# Side-chain changes in a minibinder against FMN reductase

The target was FMN reductase (NADPH) from Pseudomonas.

Target sequence: MLVVSLSGSPSPKSRSGVVLAHASRWLQSHGVEVTTLRIRDFNAEDLLFARFDSPQVLEFIEAVRQADGLLIGTPVYKASFSGALKTLLDLLPERALHGKVVLPLATGGSIAHMLAVDYALKPVLSALKSQEVLHGIFAIDTQISYDDNEEGGTLDEILTERLHEGLEHFHHGLQRRLQARHKQAGGHLQLAL

Starting minibinder sequence: SSLAEEGMAKIARMRQLLQEMAEGIDELQPQQRAVYQAKIDEFRAIADELQAVIDAMEAAAGDDEEALAEVEYQRGYLREYKDYLRDIEAQVQ

Predicted starting complex, target first:
Amino acid sequence: MLVVSLSGSPSPKSRSGVVLAHASRWLQSHGVEVTTLRIRDFNAEDLLFARFDSPQVLEFIEAVRQADGLLIGTPVYKASFSGALKTLLDLLPERALHGKVVLPLATGGSIAHMLAVDYALKPVLSALKSQEVLHGIFAIDTQISYDDNEEGGTLDEILTERLHEGLEHFHHGLQRRLQARHKQAGGHLQLAL
Amino acid sequence: SSLAEEGMAKIARMRQLLQEMAEGIDELQPQQRAVYQAKIDEFRAIADELQAVIDAMEAAAGDDEEALAEVEYQRGYLREYKDYLRDIEAQVQ
Repeated sequence: MLVVSLSGSPSPKSRSGVVLAHASRWLQSHGVEVTTLRIRDFNAEDLLFARFDSPQVLEFIEAVRQADGLLIGTPVYKASFSGALKTLLDLLPERALHGKVVLPLATGGSIAHMLAVDYALKPVLSALKSQEVLHGIFAIDTQISYDDNEEGGTLDEILTERLHEGLEHFHHGLQRRLQARHKQAGGHLQLAL
Repeated sequence: SSLAEEGMAKIARMRQLLQEMAEGIDELQPQQRAVYQAKIDEFRAIADELQAVIDAMEAAAGDDEEALAEVEYQRGYLREYKDYLRDIEAQVQ
């Protein structure tokens, strides 16, 4: 099982990046291969000017095509997900998320924005034809501490429990999707791509 | 099915209640606590009803994979929205 972890933070130190790193380690410890992509590592003009033929953009599209699921992490900016994340999602082909399990993650300074995932991000994911967007995890900034590493840090006990529960359901969703593909193929499915 | 439609209607009402509580939570005044508690109580009543709908959907699903997928879909919302309510409750207290 292959998962793309997509960090929507424009900052090298971000609380959503810390949460994604913990999620990736959990998935890897459960036998899931994780490919990490970060919005800040893309050429900014390629994103801003919608350069669909950029090598980085083509690699992103292929990584998404190969994945069974996505983790999508974002800070809350102006009651929404980051504008940087939107510039990359806009370059995905039609139906790019069809047949994939998506777990959205958001971090912010106030629970007043806990529904940012529902009202802002999930409609975009639906437009990309995701059929299984899991419940979002919203983390308050005070639940997350940095260490000296770029994406290193700790989560408080409450957030850790919510994250692990969400990841269990995500992992189960990946397994169910894999089983459904095997039944449609009428047997063994080799993923040569 | 009518059970799946009923469940989604309850999810929509729970979402509306969460939005109403979230919009004012940072500026909550003591005299508003009774209004928030009434919304919390309504949310909890609907959550119990949704759990019952989900249980009925699961019992009716048998081995139907599409029906079981709908059960898990709605169960996920119920868990997510109960988590959000706990965050609201902690700040209201």

All structures and effects on binding described here were computed, and none was measured in an experiment.

## 1. G76N and Y81H

The first variant combined G76N and Y81H in the binder's third helix, and computed binding went down. In the starting design, Gly76 had only grazed the target's His135, while Tyr81 had rested against the target's Asp118 and hydrogen-bonded to it. The variant could not be placed reliably on the target. The shorter histidine may have fallen short of Asp118, but the two changes were not separated.

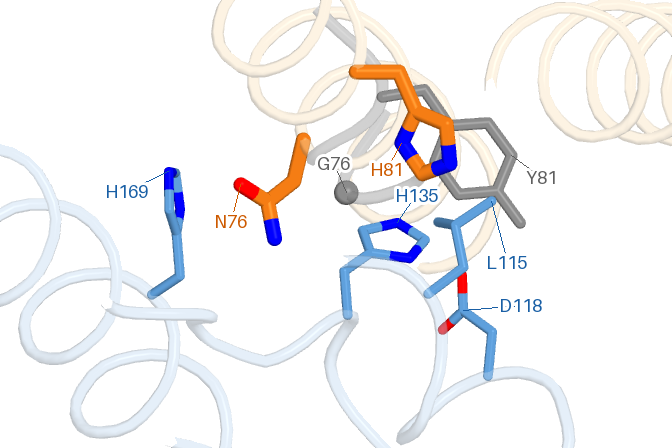
G76N and Y81H near target residues Leu115, Asp118, His135 and His169, with old side chains gray, new ones orange and target residues blue. In every panel, a dashed line is a polar contact in that particular model; a bond that most other predictions lack is treated as absent in the text.

## 2. E23P

E23P, in the first helix, raised computed binding. Glu23 had made no lasting contact with the target, and proline only brushed the target's Ala112, so the contacts did not explain the gain. Proline restricts the backbone and may have favored a useful shape near the end of this helix. This variant became the best design so far.

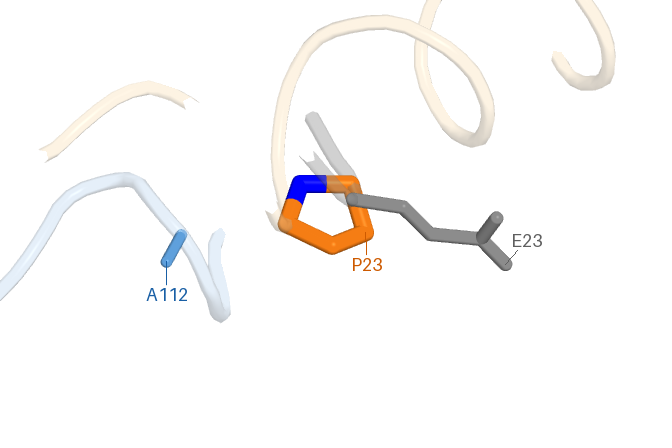
E23P beside the target's Ala112.

## 3. D87Q

With D87Q in the third helix, the design was expected to be a weaker binder. Asp87 had lain against the target's Ile111 and formed a salt bridge with its Arg162. Neutral glutamine kept only the Ile111 contact, and the backbone of binder Asp83 also lost its hydrogen bond to Arg162. The likely cost was giving up a charge pair with no new contact in return.

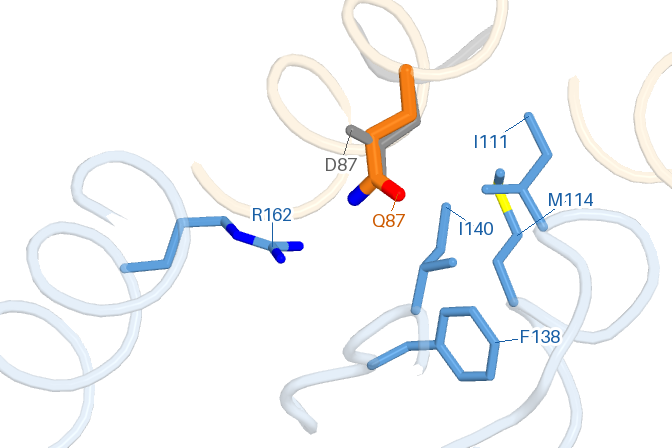
D87Q among target residues Ile111, Met114, Phe138, Ile140 and Arg162.

## 4. A22E

Computed binding fell sharply with A22E. Ala22, in the first helix, had fitted its methyl group against the target's Ala112 and Met114, whereas the glutamate variant had no dependable binding position. A longer, charged side chain probably suited neither the space available nor its nonpolar surroundings.

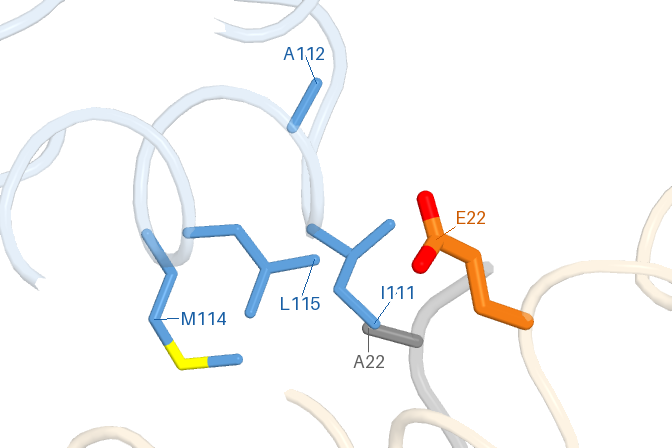
A22E with target residues Ile111, Ala112, Met114 and Leu115.

## 5. L18F and Q91M

The pairing of L18F in the first helix with Q91M in the third was far inferior by the score. Leu18 had contacted the target's Leu115, and Gln91 its Ile111. No convincing complex emerged for the variant. A rigid phenyl ring may have crowded the space that leucine filled, although the methionine could also have contributed.

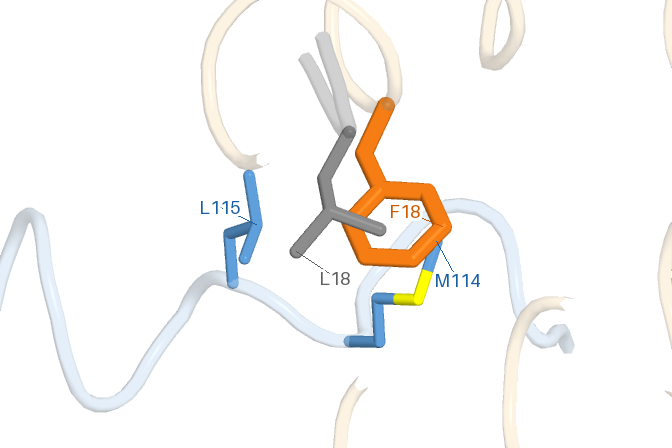
L18F next to the target's Met114 and Leu115.

## 6. R15A and D26E

R15A in the first helix and D26E in the following loop together lowered computed binding greatly. Arg15 had formed a salt bridge with the target's Asp118 and lain against its Tyr119, while Asp26 had hydrogen-bonded to the target's Ser110. The variant's placement was uncertain. Alanine has neither the charge nor the reach of arginine, and glutamate might have overshot Ser110, so either change could have mattered.

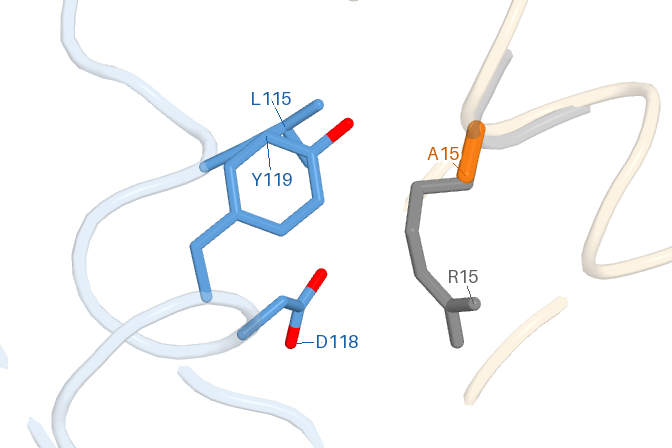
R15A facing target residues Leu115, Asp118 and Tyr119.

## 7. R15N and R86L

A variant carrying R15N and R86L was expected to be a much weaker binder. Arg86, in the third helix, had sat near the target's Arg162, so leucine could in principle have relieved a repulsion. Asparagine, however, is short and neutral and could not replace the salt bridge from binder Arg15 to target Asp118. That loss plausibly dominated, but there was no trustworthy model of the complex to check.

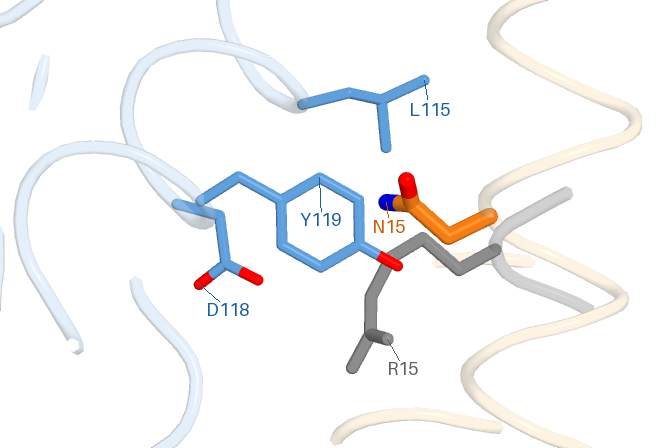
R15N with the target's Leu115, Asp118 and Tyr119.

## 8. A22Y

A22Y sent computed binding far down. The close fit of binder Ala22 against the target's Ala112 and Met114 gave way to a complex with no well-defined arrangement. Since uncharged tyrosine fared poorly just as glutamate had, size was the simplest shared explanation: the first helix probably approached too closely here to admit a large side chain.

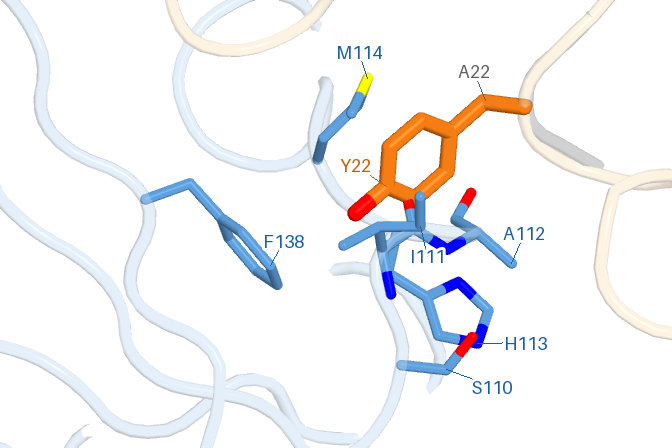
A22Y, laid onto the earlier design's pose, near target residues Ile111, Ala112, His113 and Met114.

## 9. E80D

Shortening a third-helix side chain with E80D gave a variant far inferior by the score. Glu80 had sat near the like-charged target residue Asp118, but had also formed a salt bridge with the target's Lys122, contacted its His135 and Gly136, and hydrogen-bonded to the Gly136 backbone. Aspartate engaged only His135, through packing and a hydrogen bond. Binder Arg79 also stopped packing against target His169, and binder Tyr84 lost its bond to the backbone of target Met114. Aspartate apparently kept the burden of a negative charge without the interactions that had offset it.

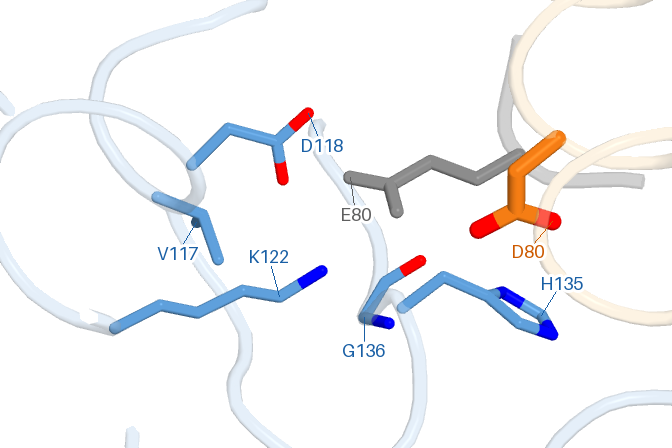
E80D among target residues Asp118, Lys122, His135 and Gly136.

## 10. R15M

On its own, R15M caused a large drop in computed binding. Methionine is long enough that it might have lain against the target's Tyr119 as arginine had, but it has no charge to pair with the target's Asp118, and the variant found no reliable position. This single change isolated the importance of binder Arg15 and suggested that nonpolar length alone was insufficient.

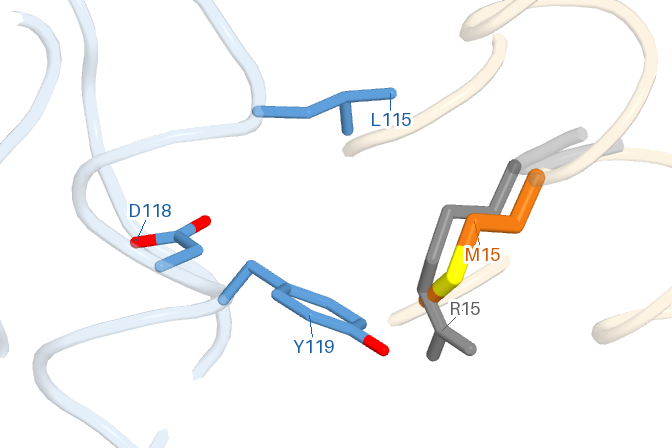
R15M opposite the target's Leu115, Asp118 and Tyr119.

## 11. E65L

The E65L variant was inferior by the score. Glu65, early in the third helix, had made only glancing contact with the target's Arg176, Ala180 and Lys183, and leucine merely skimmed Ala180. Farther away, binder Ile25 lost contact with target Ala112, and binder Gln91 with target Ile111. An acidic side chain may have better suited this positively charged edge. The best design so far still carried only E23P.

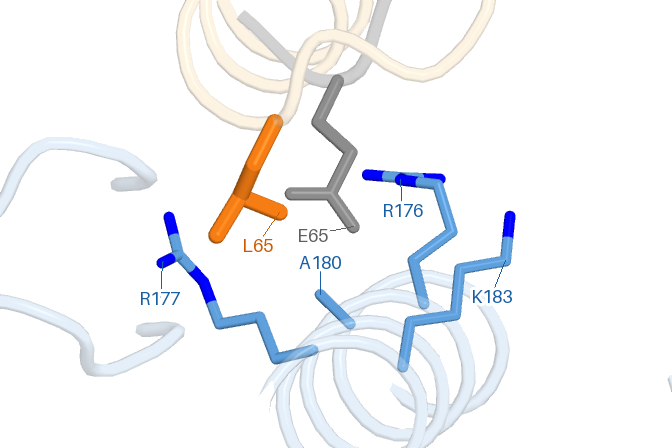
E65L near target residues Arg176, Arg177, Ala180 and Lys183.

## 12. E80N

Computed binding went up with E80N. Asparagine gave up the salt bridge to the target's Lys122, but kept the contact with its His135 and the hydrogen bond to its Gly136 backbone, and it placed no negative charge near target Asp118. Along the third helix, Ala69 gained contact with the target's Arg176, while Glu72 met the target's His169 and hydrogen-bonded to its His172. Binder Arg79 let go of His169.

Asparagine and aspartate are almost the same size, so their opposite outcomes pointed to charge, or the amide's ability to donate a hydrogen bond, as the deciding feature. E80N was carried forward.

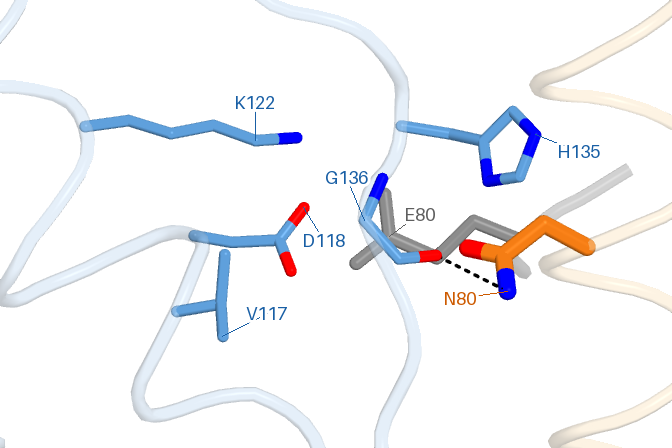
E80N with target residues Asp118, Lys122, His135 and Gly136.

## 13. D83Y and D87L

Replacing two third-helix aspartates through D83Y and D87L made the design far superior by the score. Both had formed salt bridges with the target's Arg162, although Asp83 had also lain near the target's negatively charged Glu165. Tyr83 now rested against the target's Ile158 and Arg162, and Leu87 kept the contact with target Ile111 while adding Met114.

Elsewhere, binder Tyr73 reached target Leu134, and binder Tyr77 and Asn80 gained hydrogen bonds to the target's Val133 backbone and Arg162, respectively. Binder Tyr84 lost a bond to the backbone of target Phe138, and binder Ile88 left Met114. Covering more nonpolar surface probably outweighed the lost salt bridges, in contrast to D87Q, which had added nothing. Neither change could be credited alone, and both were kept.

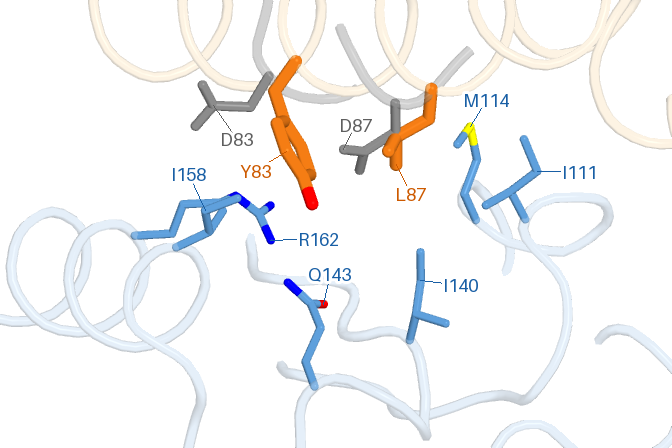
D83Y and D87L with target residues Ile111, Met114, Ile158 and Arg162.

## 14. Y81H

Applied alone to the best design so far, Y81H reduced computed binding steeply. Binder Tyr81 had hydrogen-bonded to the target's Asp118, whereas histidine held no consistent contact. The binder shifted, gaining some contacts, including a hydrogen bond from its Gln19 to target Tyr119, but its Arg15, Ala22 and Ala69 parted from the target's Tyr119, Met114 and Arg176, respectively. The long reach of the tyrosine hydroxyl seemed to help hold the binder in place.

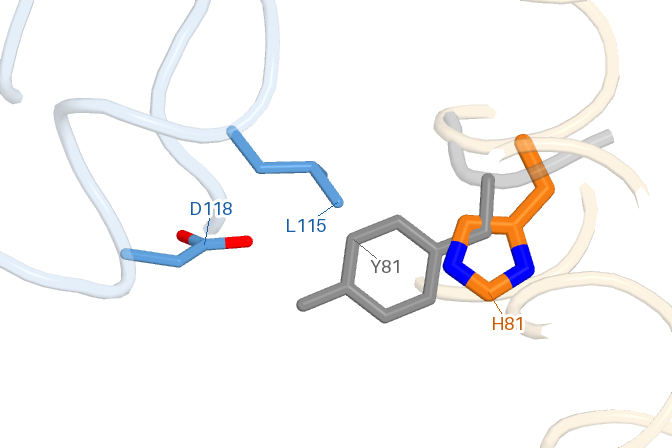
Y81H beside the target's Leu115 and Asp118.

## 15. P23E and L87I

Restoring glutamate with P23E, together with L87I, produced a design expected to be a weaker binder. Binder position 23 lost its faint contact with the target's Ala112. Ile87 still touched the target's Ile111 but exchanged Met114 for Ile140 and Gln143. The binder moved, and its Arg15 met target Leu115 while losing both the Asp118 salt bridge and the Tyr119 contact. Isoleucine branches closer to the backbone than leucine and may have redirected the packing, although removing the previously favorable proline could also account for the decline.

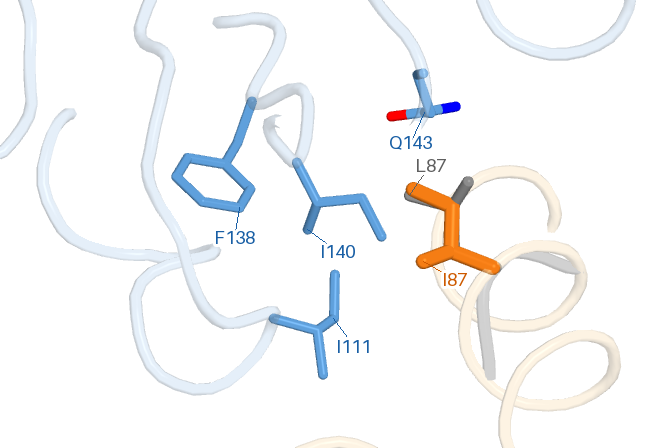
L87I, with the old binder laid onto the new pose, near target residues Ile111, Phe138, Ile140 and Gln143.

## 16. L18W

L18W proved far inferior by the score. Binder Leu18 had contacted only the target's Leu115, while tryptophan also spread over Ile111, Ala112 and Met114. The binder was repositioned, and its Tyr77 and Arg79 gained hydrogen bonds to the target's His135 and His169. However, binder Arg15 lost its salt bridge to target Asp118, and binder Gln19 left target Leu115 and Tyr119. The bulky ring probably won its extra contacts by displacing more valuable ones along the first helix.

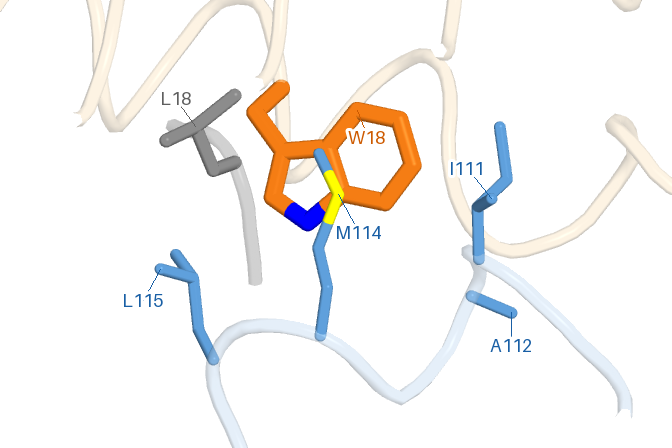
L18W against target residues Ile111, Ala112, Met114 and Leu115.

## 17. Q19M and G76L

With Q19M in the first helix and G76L in the third, computed binding went down by a wide margin. Met19 lay against the target's Leu115 and Tyr119, as glutamine had. Leu76 contacted the target's His135, Glu165 and His169, where glycine had scarcely met His135.

Binder Tyr81, Tyr83 and Tyr84 gained contacts, but Arg15 left target Tyr119, binder Glu72 stopped packing against target His172, and binder Tyr73 lost its bond to the target's Val133 backbone. Leucine may have wedged into a gap better suited to glycine, though its effect was not separated from that of methionine. Neither change was kept.

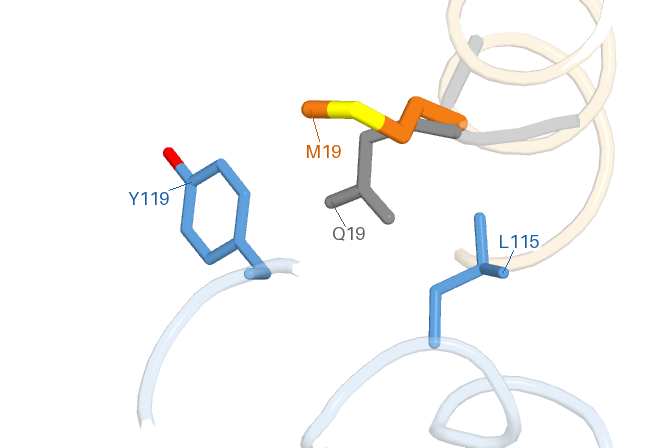
Q19M alongside the target's Leu115 and Tyr119.

## The resulting design and what the target favored

The best design overall was variant 13, which carried E23P, E80N, D83Y and D87L and was expected to be a much stronger binder than the starting design. Its interface was modeled with confidence.

Final sequence: SSLAEEGMAKIARMRQLLQEMAPGIDELQPQQRAVYQAKIDEFRAIADELQAVIDAMEAAAGDDEEALAEVEYQRGYLRNYKYYLRLIEAQVQ

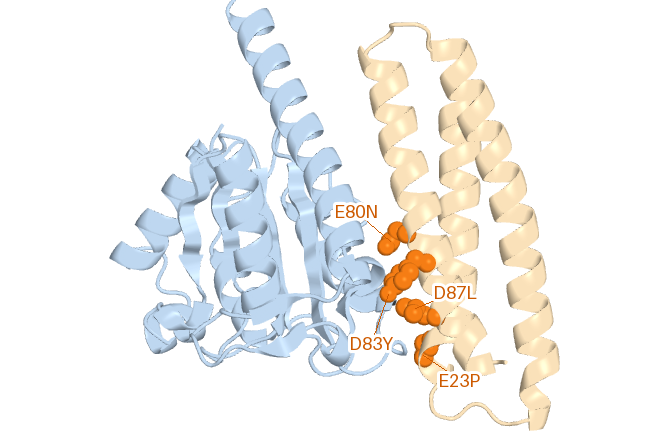
The whole final complex, with the target pale blue, the binder pale orange and the side chains that differ from the start as orange spheres.

On the binder's first helix, the predictions favored a long, positive arginine at position 15, paired with the target's Asp118 and resting on its Tyr119. They preferred modest nonpolar side chains nearby: leucine at 18 against target Leu115, and alanine at 22 against target Ala112 and Met114. Proline was favored at 23 despite its minimal contact.

On the third helix, they favored a neutral amide at 80 beside target His135, and a tyrosine at 81 able to reach target Asp118. Tyrosine at 83 and leucine at 87 were favored as a pair, covering the target's Ile158, Arg162, Ile111 and Met114. Binder Glu72, Tyr73, Tyr77 and Tyr84 added packing and hydrogen bonds in the model, although they were never varied.

The predictions argued against removing the charge at binder position 15, putting large side chains at 18 or 22, shortening 81 to histidine, or placing aspartate at 80 or leucine at 65. Enlarging Gly76 was also suspect, but was tested only alongside other changes. Added nonpolar contact appeared to pay only when the binder's hold on the target's Asp118 and Tyr119 stayed intact.